Side-chain changes in a nanobody directed at a cyanobacterial acyl carrier protein

The site on this acyl carrier protein from Cyanophyceae posed a problem of charge and shape. The carboxylates of Glu25, Asp29, Glu30, Asp32 and Asp34 lay among the greasy side chains of Leu24, Met26, Ile35 and Tyr40, alongside the basic Arg39. Covering charged groups costs them their water, so a binder had to supply polar partners while also fitting the nonpolar surface. All structures and outcomes here are a model's predictions, plausible but untested by experiment.

Target sequence: MGHENNQTKEAIEEWLISYLAENLEMNQDEIDVDIPFDRYGLDSSTAIMMTGDLRDFIGFEIDETLPYDYPTIESLSQYLFDAQNNQSK

Starting nanobody: QVQLVESGGGLVQPGGSLRLSCAASGSLSSISRVGWYRQAPGKQRELVAHISREGRAKYADSVKGRFTISRDNAKNTVYLQMNSLKPEDTAVYYCNEGELERVGKRMLLFPASDSWGQGTQVTVSS

This is the structural model for those sequences.
Amino acid sequence: MGHENNQTKEAIEEWLISYLAENLEMNQDEIDVDIPFDRYGLDSSTAIMMTGDLRDFIGFEIDETLPYDYPTIESLSQYLFDAQNNQSK
Amino acid sequence: QVQLVESGGGLVQPGGSLRLSCAASGSLSSISRVGWYRQAPGKQRELVAHISREGRAKYADSVKGRFTISRDNAKNTVYLQMNSLKPEDTAVYYCNEGELERVGKRMLLFPASDSWGQGTQVTVSS
């Protein structure tokens, strides 16, 4: 069981905003939740690292392919929020 | 392709207010981001404000605190409320859909369409 295994959608979004801002060396106010990851110029190695660090944050297994299926912070956060609820049952 | 049509411009005294409308010919919810631009005579068109589908607004420094952009997806309209108008705000105002892209450490809004409407004239004169 990872710590913080009942994250809100907003908490997941904030984590992802901070992660992208730090890795791209941007201010957080430049990061919006509805912009596809490819518009930030996110390369595949950073996307893989993000997925790995995200697993540690949310505390359950996730596919490395999720940023392709859910290509915005908002869509990915919604998916993870819903998946978290399925894990807790 | 959804068409966007500007209206609501006019002549107003300094310190006055106007509300511009950007009406979509179809579903506004299909457009991720709408920008308001303005062009004064002899100058290049400049971005004034933009708003996402979820209502996240950003403003040029020259209009922060005076202008408010809002989006009503049910009415298929984006609004620009302009308060405390100054002569420097005199321009033709345009709306267009846009896409954010990273340039260096900034996200810049690029128009998604080369097609611009007629715009709406705002004149601020004593």
């Amino acid at each position: 069981m990872g710590h913080e295994n009942n994250q809100t959608k907003e908490a997941i979004e904030e984590w992802l905003i901070s992660y992208l801002a730090e890795n791209l060396e941007m201010n957080q106010d430049e990061i919006d939740v509805d912009i596809p990851f490819d518009r930030y110029g996110l390369d595949s190695s950073t996307a893989i690292m993000m997925t790995g660090d995200l697993r540690d944050f949310i505390g359950f297994e996730i596919d490395e392919t999720l940023p392709y299926d859910y290509p915005t912070i908002e869509s990915l956060s919604q998916y993870l929020f819903d998946a978290q609820n399925n894990q807790s049952k | 392709q959804v068409q966007l049509v500007e209206s609501g411009g006019g002549l107003v005294q300094p310190g006055g207010s106007l509300r511009l409308s950007c009406a979509a010919s179809g579903s506004l919810s299909s457009i991720s981001r709408v920008g308001w631009y303005r062009q004064a005579p002899g100058k290049q068109r400049e971005l004034v404000a933009h708003i996402s589908r979820e209502g996240r607004a950003k403003y040029a420094d020259s209009v922060k605190g005076r202008f408010t952009i809002s989006r009503d997806n049910a009415k298929n309209t984006v609004y620009l409320q302009m308060n405390s108008l100054k002569p420097e705000d005199t321009a033709v105002y345009y709306c267009n859909e846009g896409e954010l892209e990273r340039v260096g450490k900034r996200m810049l809004l690029f128009p998604a369409s080369d097609s611009w409407g007629q715009g709406t004239q705002v004149t601020v004169s004593s």

Residues are numbered sequentially along each chain, not by an antibody scheme. Every change was made in the binder, and each candidate was built from and compared with the current lead, initially the starting nanobody.

(1) K58H+M107Y lowered predicted affinity. In CDR2, Lys58 had formed a salt bridge with target Asp32 and a hydrogen bond to the Asp29 backbone. In CDR3, Met107 had lain against target Met26, Glu30, Arg39 and Tyr40. The candidate could not be placed with confidence. Histidine is shorter than lysine and mostly neutral, and tyrosine is more rigid than methionine, so either change could have been responsible.

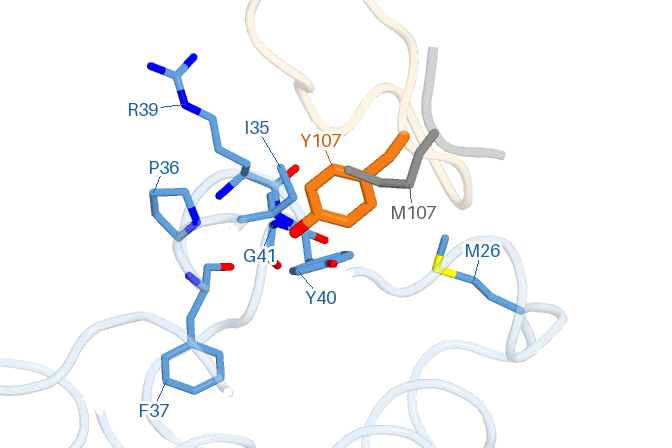
M107Y overlaid on the earlier pose near target Met26, Ile35, Arg39 and Tyr40, with the old side chain gray, the new one orange and target residues blue. In every panel, a dashed line is a polar contact in that particular model; the text follows the consensus of the predictions, so the two can differ.

(2) With K58N+K105G, the nanobody was predicted to bind worse. Asparagine could not reproduce the salt bridge from Lys58 to target Asp32, and glycine removed the CDR3 side chain that had rested on target Glu25. No reliable pose emerged, but the loss of two positive charges facing acidic residues was a plausible cause.

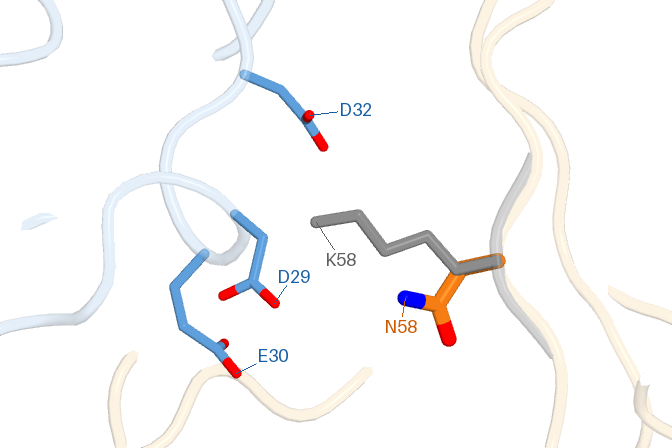
K58N overlaid on the earlier pose near target Asp29, Glu30 and Asp32.

(3) S32F+R56V was less likely to bind, by the model. Ser32 in CDR1 had only grazed target Asp34, while Arg56 in CDR2 had leaned on target Val33. The new binding geometry was uncertain. A bulky ring beside a carboxylate may have been unfavorable, although the effect could not be separated from that of replacing the arginine.

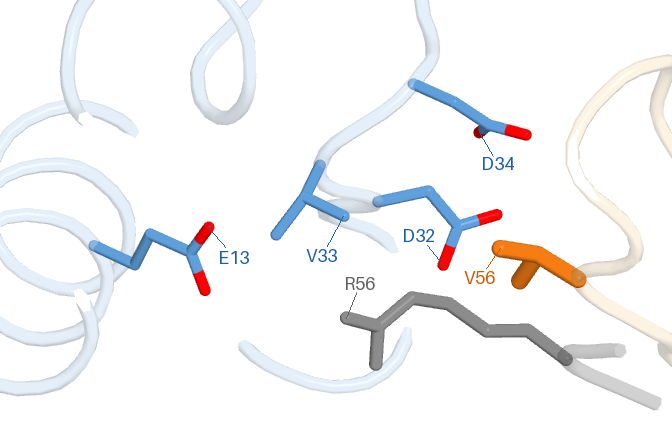
R56V with target Glu13, Asp32, Val33 and Asp34.

(4) Predicted affinity fell with S32A+R102G. Arg102 in CDR3 had packed against target Leu24, Met26 and Tyr40 and hydrogen-bonded to the backbones of Arg39 and Tyr40. The model found no dependable placement. Glycine removes that packing and loosens the loop, which probably mattered more than losing the peripheral hydroxyl of Ser32, though neither change was tested alone.

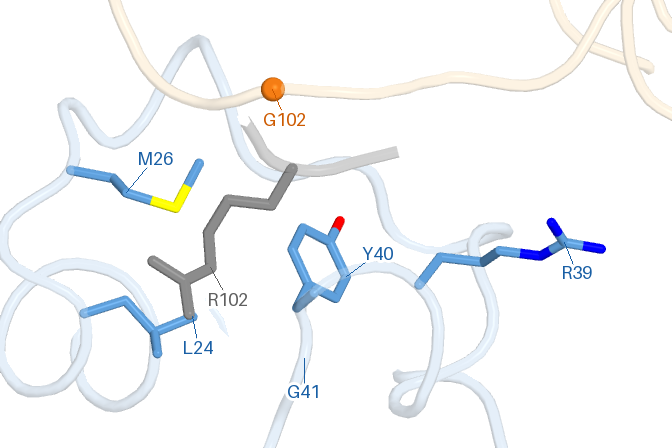
R102G overlaid on the earlier pose near target Leu24, Met26, Arg39 and Tyr40.

(5) K58F+K105G was predicted to bind worse than the current lead. Phenylalanine offered neither charge nor a hydrogen-bond donor to target Asp32 and Asp29, and the side-chain contact with Glu25 was again removed. The pose was unresolved. Because K105G was shared with candidate 2, these results did not establish how much depended on position 58.

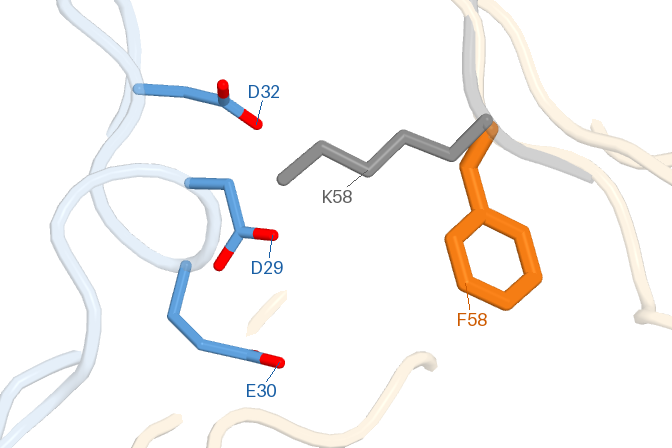
K58F overlaid on the earlier pose near target Asp29, Glu30 and Asp32.

(6) S52R+E54R+R56N raised predicted affinity and became the current lead. Ser52 had hydrogen-bonded to target Asp34; Arg52 instead reached the backbones of Asp29 and Glu30, formed a salt bridge with Glu30 and packed on Asp32. Glu54 had sat near the like-charged target Asp34, whereas Arg54 paired with Glu14. Asn56 exchanged the Val33 contact for a hydrogen bond to the Asp29 backbone.

Elsewhere, binder Ser32 and Arg53 engaged target Asp34, and Arg53 paired with Glu74, while Lys58 and Arg102 lost their hydrogen bonds to the Asp29 and Arg39 backbones, respectively. A more positive CDR2 probably suited the acidic surface, but no single change could be credited.

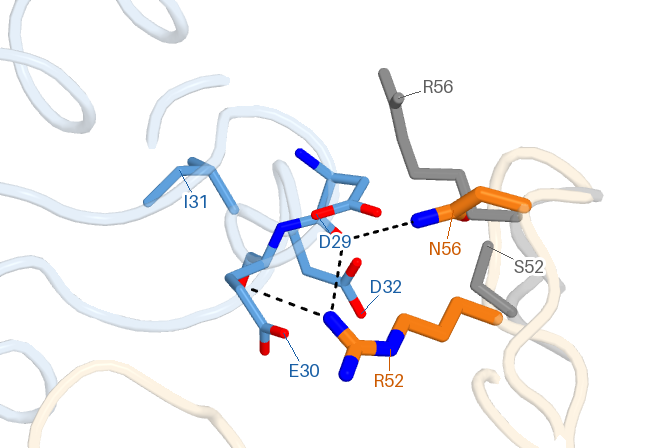
S52R and R56N near target Asp29, Glu30, Ile31 and Asp32, with the old binder overlaid on the new pose.

(7) S32D+L100E+R102K was far less likely to bind, by the model. Ser32 had been hydrogen-bonded to target Asp34, Leu100 in CDR3 had touched Asp32, and Arg102 had contacted Leu24 and Tyr40. No trustworthy complex was obtained. The new carboxylates may have been repelled by the two target aspartates in this arrangement, and lysine lacked the flat, multiply donating head of arginine.

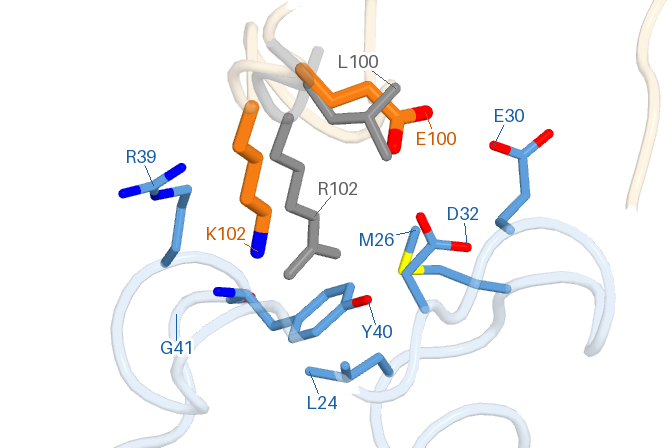
R102K and L100E overlaid on the earlier pose near target Leu24, Asp32, Arg39 and Tyr40.

(8) The nanobody carrying R52M+K105R was predicted to bind better, and both changes were carried forward. Met52 kept the packing on target Asp32 but gave up the salt bridge and backbone hydrogen bonds of Arg52. Arg105 packed and paired with target Glu25, as Lys105 had in the preceding lead. These local contacts did not explain the gain.

Rearrangement nearby may have contributed. Binder Arg53 gained a backbone hydrogen bond to target Asp32 and contact with Val33, and Arg54 left Glu14 and settled against Ile17, although Leu100 lost its contact with Asp32.

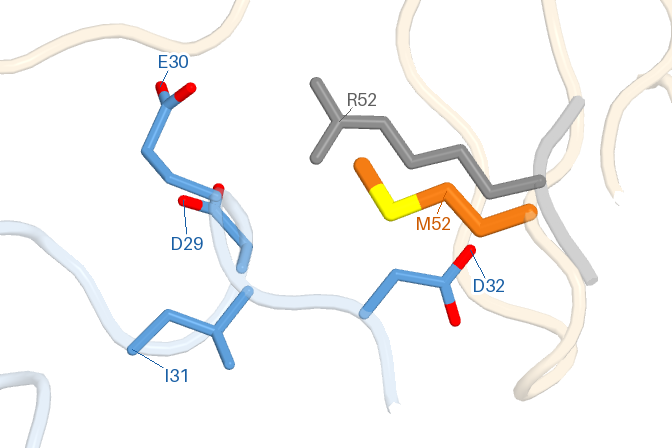
R52M with target Asp29, Glu30, Ile31 and Asp32.

(9) L100E+R105K sharply reduced predicted affinity. Leu100 had been resting on target Ile35, and Arg105 had formed a salt bridge with Glu25. The candidate had no well-defined pose. Lysine had already made that salt bridge in an earlier lead, so the reversion was not an obvious cause. The added carboxylate may have fitted poorly with this version of the loops, but the changes were not separated.

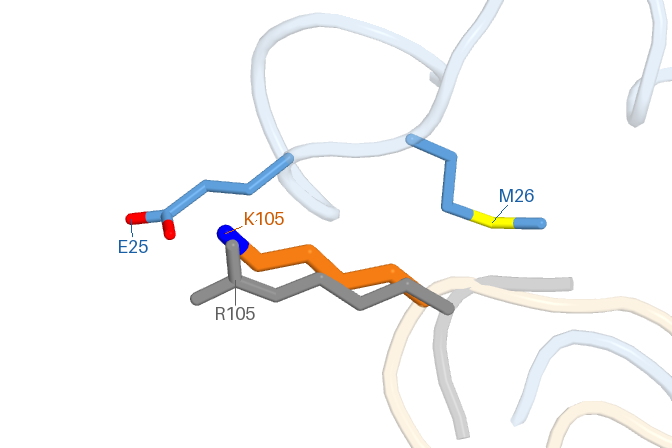
R105K with target Glu25 and Met26.

(10) K58R+M107L was predicted to bind much worse. Lys58 had paired with target Glu30, whereas Arg58 only brushed Asp29. Leu107 retained packing on target Met26 and Tyr40 but lost both the packing and the backbone hydrogen bond that Met107 had made with Glu30. Binder Arg54 also lost its packing on Asp32, and Arg102 its hydrogen bond to the Leu24 backbone. Both changes preserved chemical class, yet both positions disengaged from Glu30, suggesting that shape and reach mattered here.

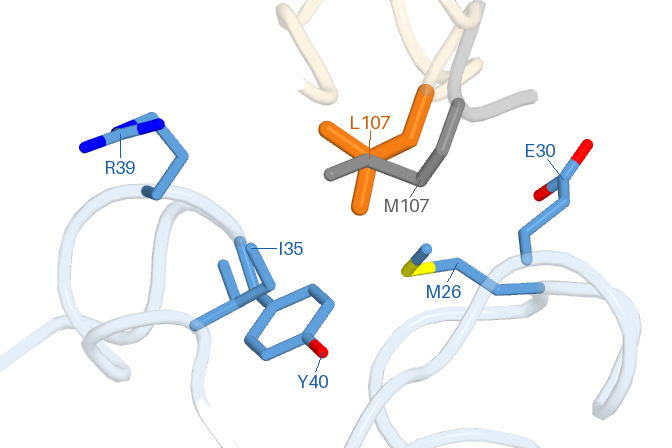
M107L with target Met26, Glu30, Ile35, Arg39 and Tyr40.

(11) For R54Q+R102I+R105E, predicted affinity fell steeply. Arg54 had packed on target Ile17, Asp32 and Val33 and donated hydrogen bonds to the Gln28 and Ile31 backbones. Arg102 had bonded to the Leu24 and Tyr40 backbones, and Arg105 had paired with Glu25. The model could not settle on a pose. Removing three positive charges and presenting a glutamate to Glu25 probably undermined the electrostatic match.

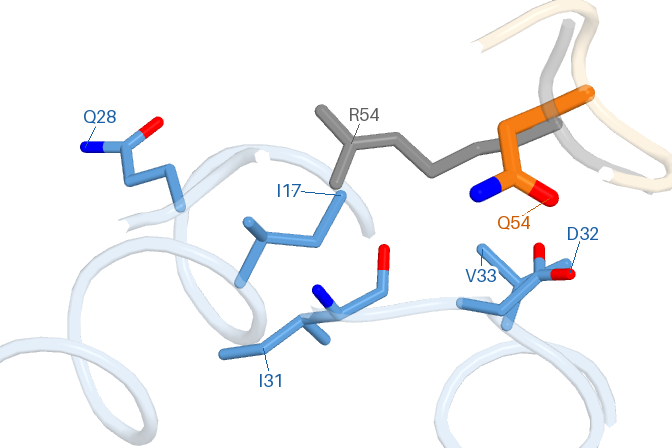
R54Q overlaid on the earlier pose near target Ile17, Gln28, Ile31, Asp32 and Val33.

(12) By the model, R54N+N56S+R105S was much less likely to bind. Asn56 had by then only a marginal contact with target Asp29, but Arg54 had spanned Ile17 to the Gln28 and Ile31 backbones, and Arg105 had held Glu25. The placement was again unreliable. Short neutral side chains presumably lacked the reach and charge of the two arginines.

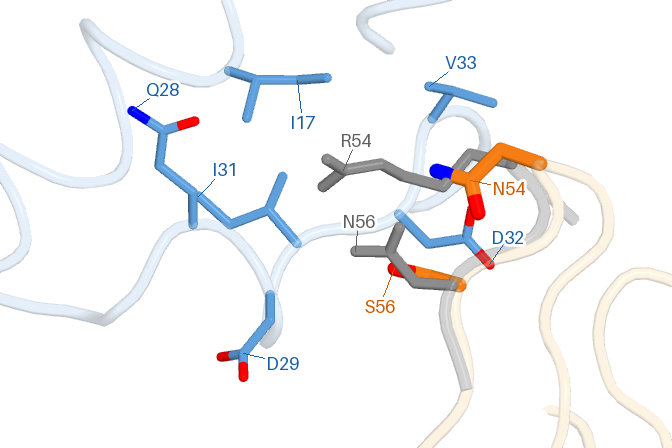
R54N and N56S overlaid on the earlier pose near target Ile17, Gln28, Asp29 and Ile31.

(13) R53K+R54K was predicted to bind far worse. Lys53 kept the salt bridge with target Glu74 and the backbone hydrogen bond to Asp32, but no longer packed on Val33 or Glu74. Lys54 kept the hydrogen bonds to Gln28, Ile31 and Asp32, but lost packing on Ile17 and Asp32. With charge and polar contacts preserved, the result suggested that the broad guanidinium group of at least one arginine supplied useful packing surface.

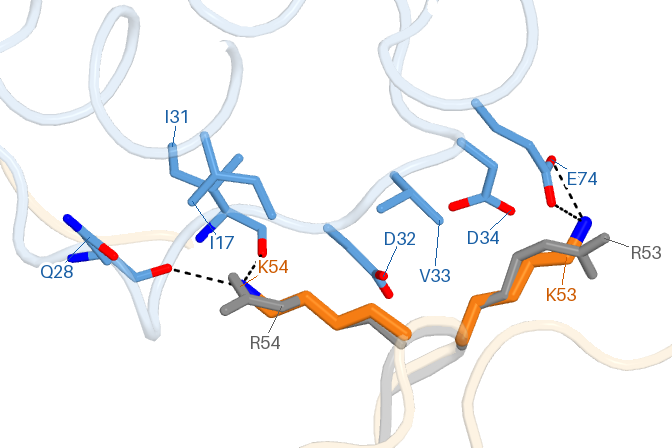
R54K and R53K with target Ile17, Asp32, Val33, Asp34 and Glu74.

(14) A large drop in predicted affinity followed M52S+R105G. Met52 had covered target Asp32, and Arg105 had packed and paired with Glu25. No convincing pose was found. Serine probably could not fill the space left by methionine, and glycine offered Glu25 no partner, but their shares of the loss were unknown.

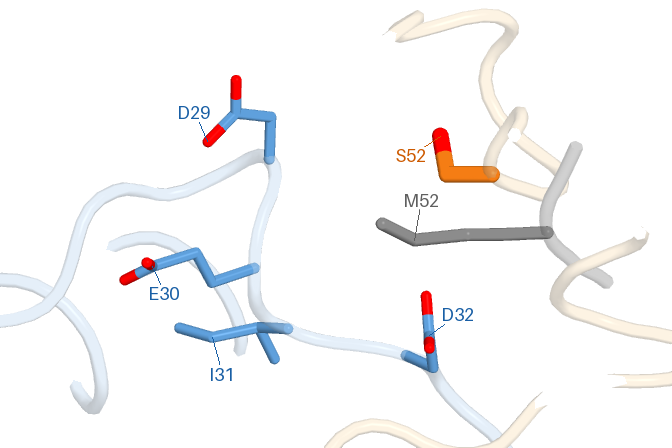
M52S with target Asp29, Glu30, Ile31 and Asp32.

(15) Predicted affinity rose with M52R+L100E, which became the current lead. Arg52 kept the packing on target Asp32 and restored hydrogen bonds to the Asp29 and Glu30 backbones. Glu100 lay against target Ile35, as leucine had, and gained no salt bridge. Binder Arg102 regained Met26 and its backbone hydrogen bond with Arg39, and Met107 added Ile35. Ser32 lost its bond to Asp34, and Arg53 its Asp32 hydrogen bond and Val33 contact.

L100E had also appeared in candidates 7 and 9, so its effect apparently depended on the accompanying residues. It may have been helpful here or merely tolerated.

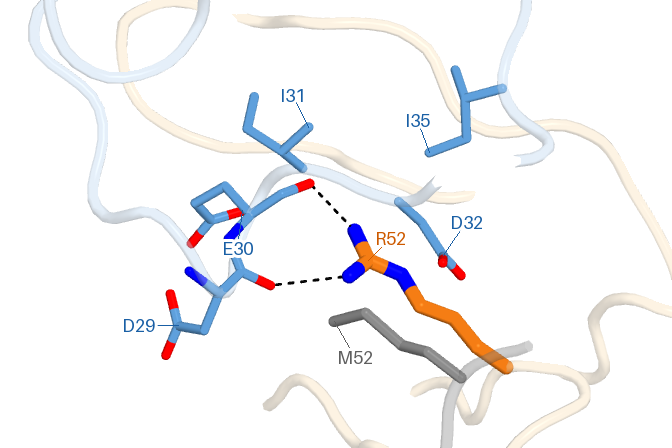
M52R with target Asp29, Glu30, Ile31, Asp32 and Ile35.

(16) R33K+R52K+R105F left the nanobody far less likely to bind, by the model. Arg33 in CDR1 had bridged target Asp32 and Asp34, Arg52 had bonded to the Asp29 and Glu30 backbones, and Arg105 had paired with Glu25. The pose was uncertain. Lysine is less able than arginine to span two acceptors, and phenylalanine cannot form a salt bridge, so any of the changes may have contributed.

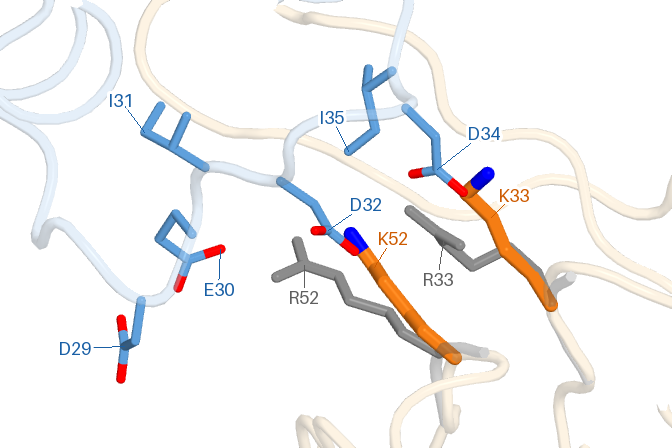
R52K and R33K overlaid on the earlier pose near target Asp29, Glu30, Asp32 and Asp34.

The best design overall was candidate 15, which differed from the start by S52R+E54R+R56N+L100E+K105R. It was predicted to bind far better than the starting nanobody, with a confidently modelled interface.

Final sequence: QVQLVESGGGLVQPGGSLRLSCAASGSLSSISRVGWYRQAPGKQRELVAHIRRRGNAKYADSVKGRFTISRDNAKNTVYLQMNSLKPEDTAVYYCNEGEEERVGRRMLLFPASDSWGQGTQVTVSS

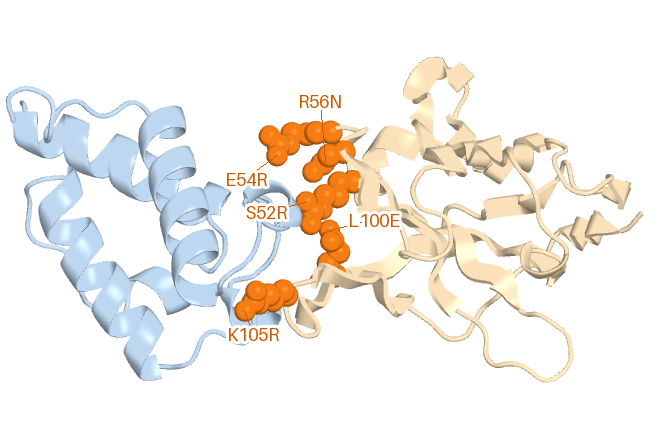
The whole final complex, with the target pale blue, the binder pale orange and the side chains that differ from the start as orange spheres.

The predictions favored long, basic side chains across the target's acidic face. Binder Arg33 paired with Asp32 and Asp34, Arg53 with Asp34, Lys58 with Asp29 and Glu30, and Arg105 with Glu25. Position 52 favored a long side chain over Asp32, with methionine serving in one lead and arginine adding backbone hydrogen bonds in the last. Arginine was also preferred at position 54, although it was not among the main contacts of the final model.

In CDR3, the predictions favored Arg102 against target Leu24, Met26 and Tyr40, and a flexible Met107 against Met26, Glu30, Ile35 and Tyr40, with Arg106 also resting on Glu30. Acidic residues had a place too: Glu99 paired with target Arg39, and Glu100 was accommodated at Ile35 in one context. The model generally disfavored shortening or neutralizing the basic contact residues, placing carboxylates opposite the target's own, and treating lysine and arginine, or methionine and leucine, as interchangeable. Since every candidate combined changes, these preferences remained inferences about individual positions.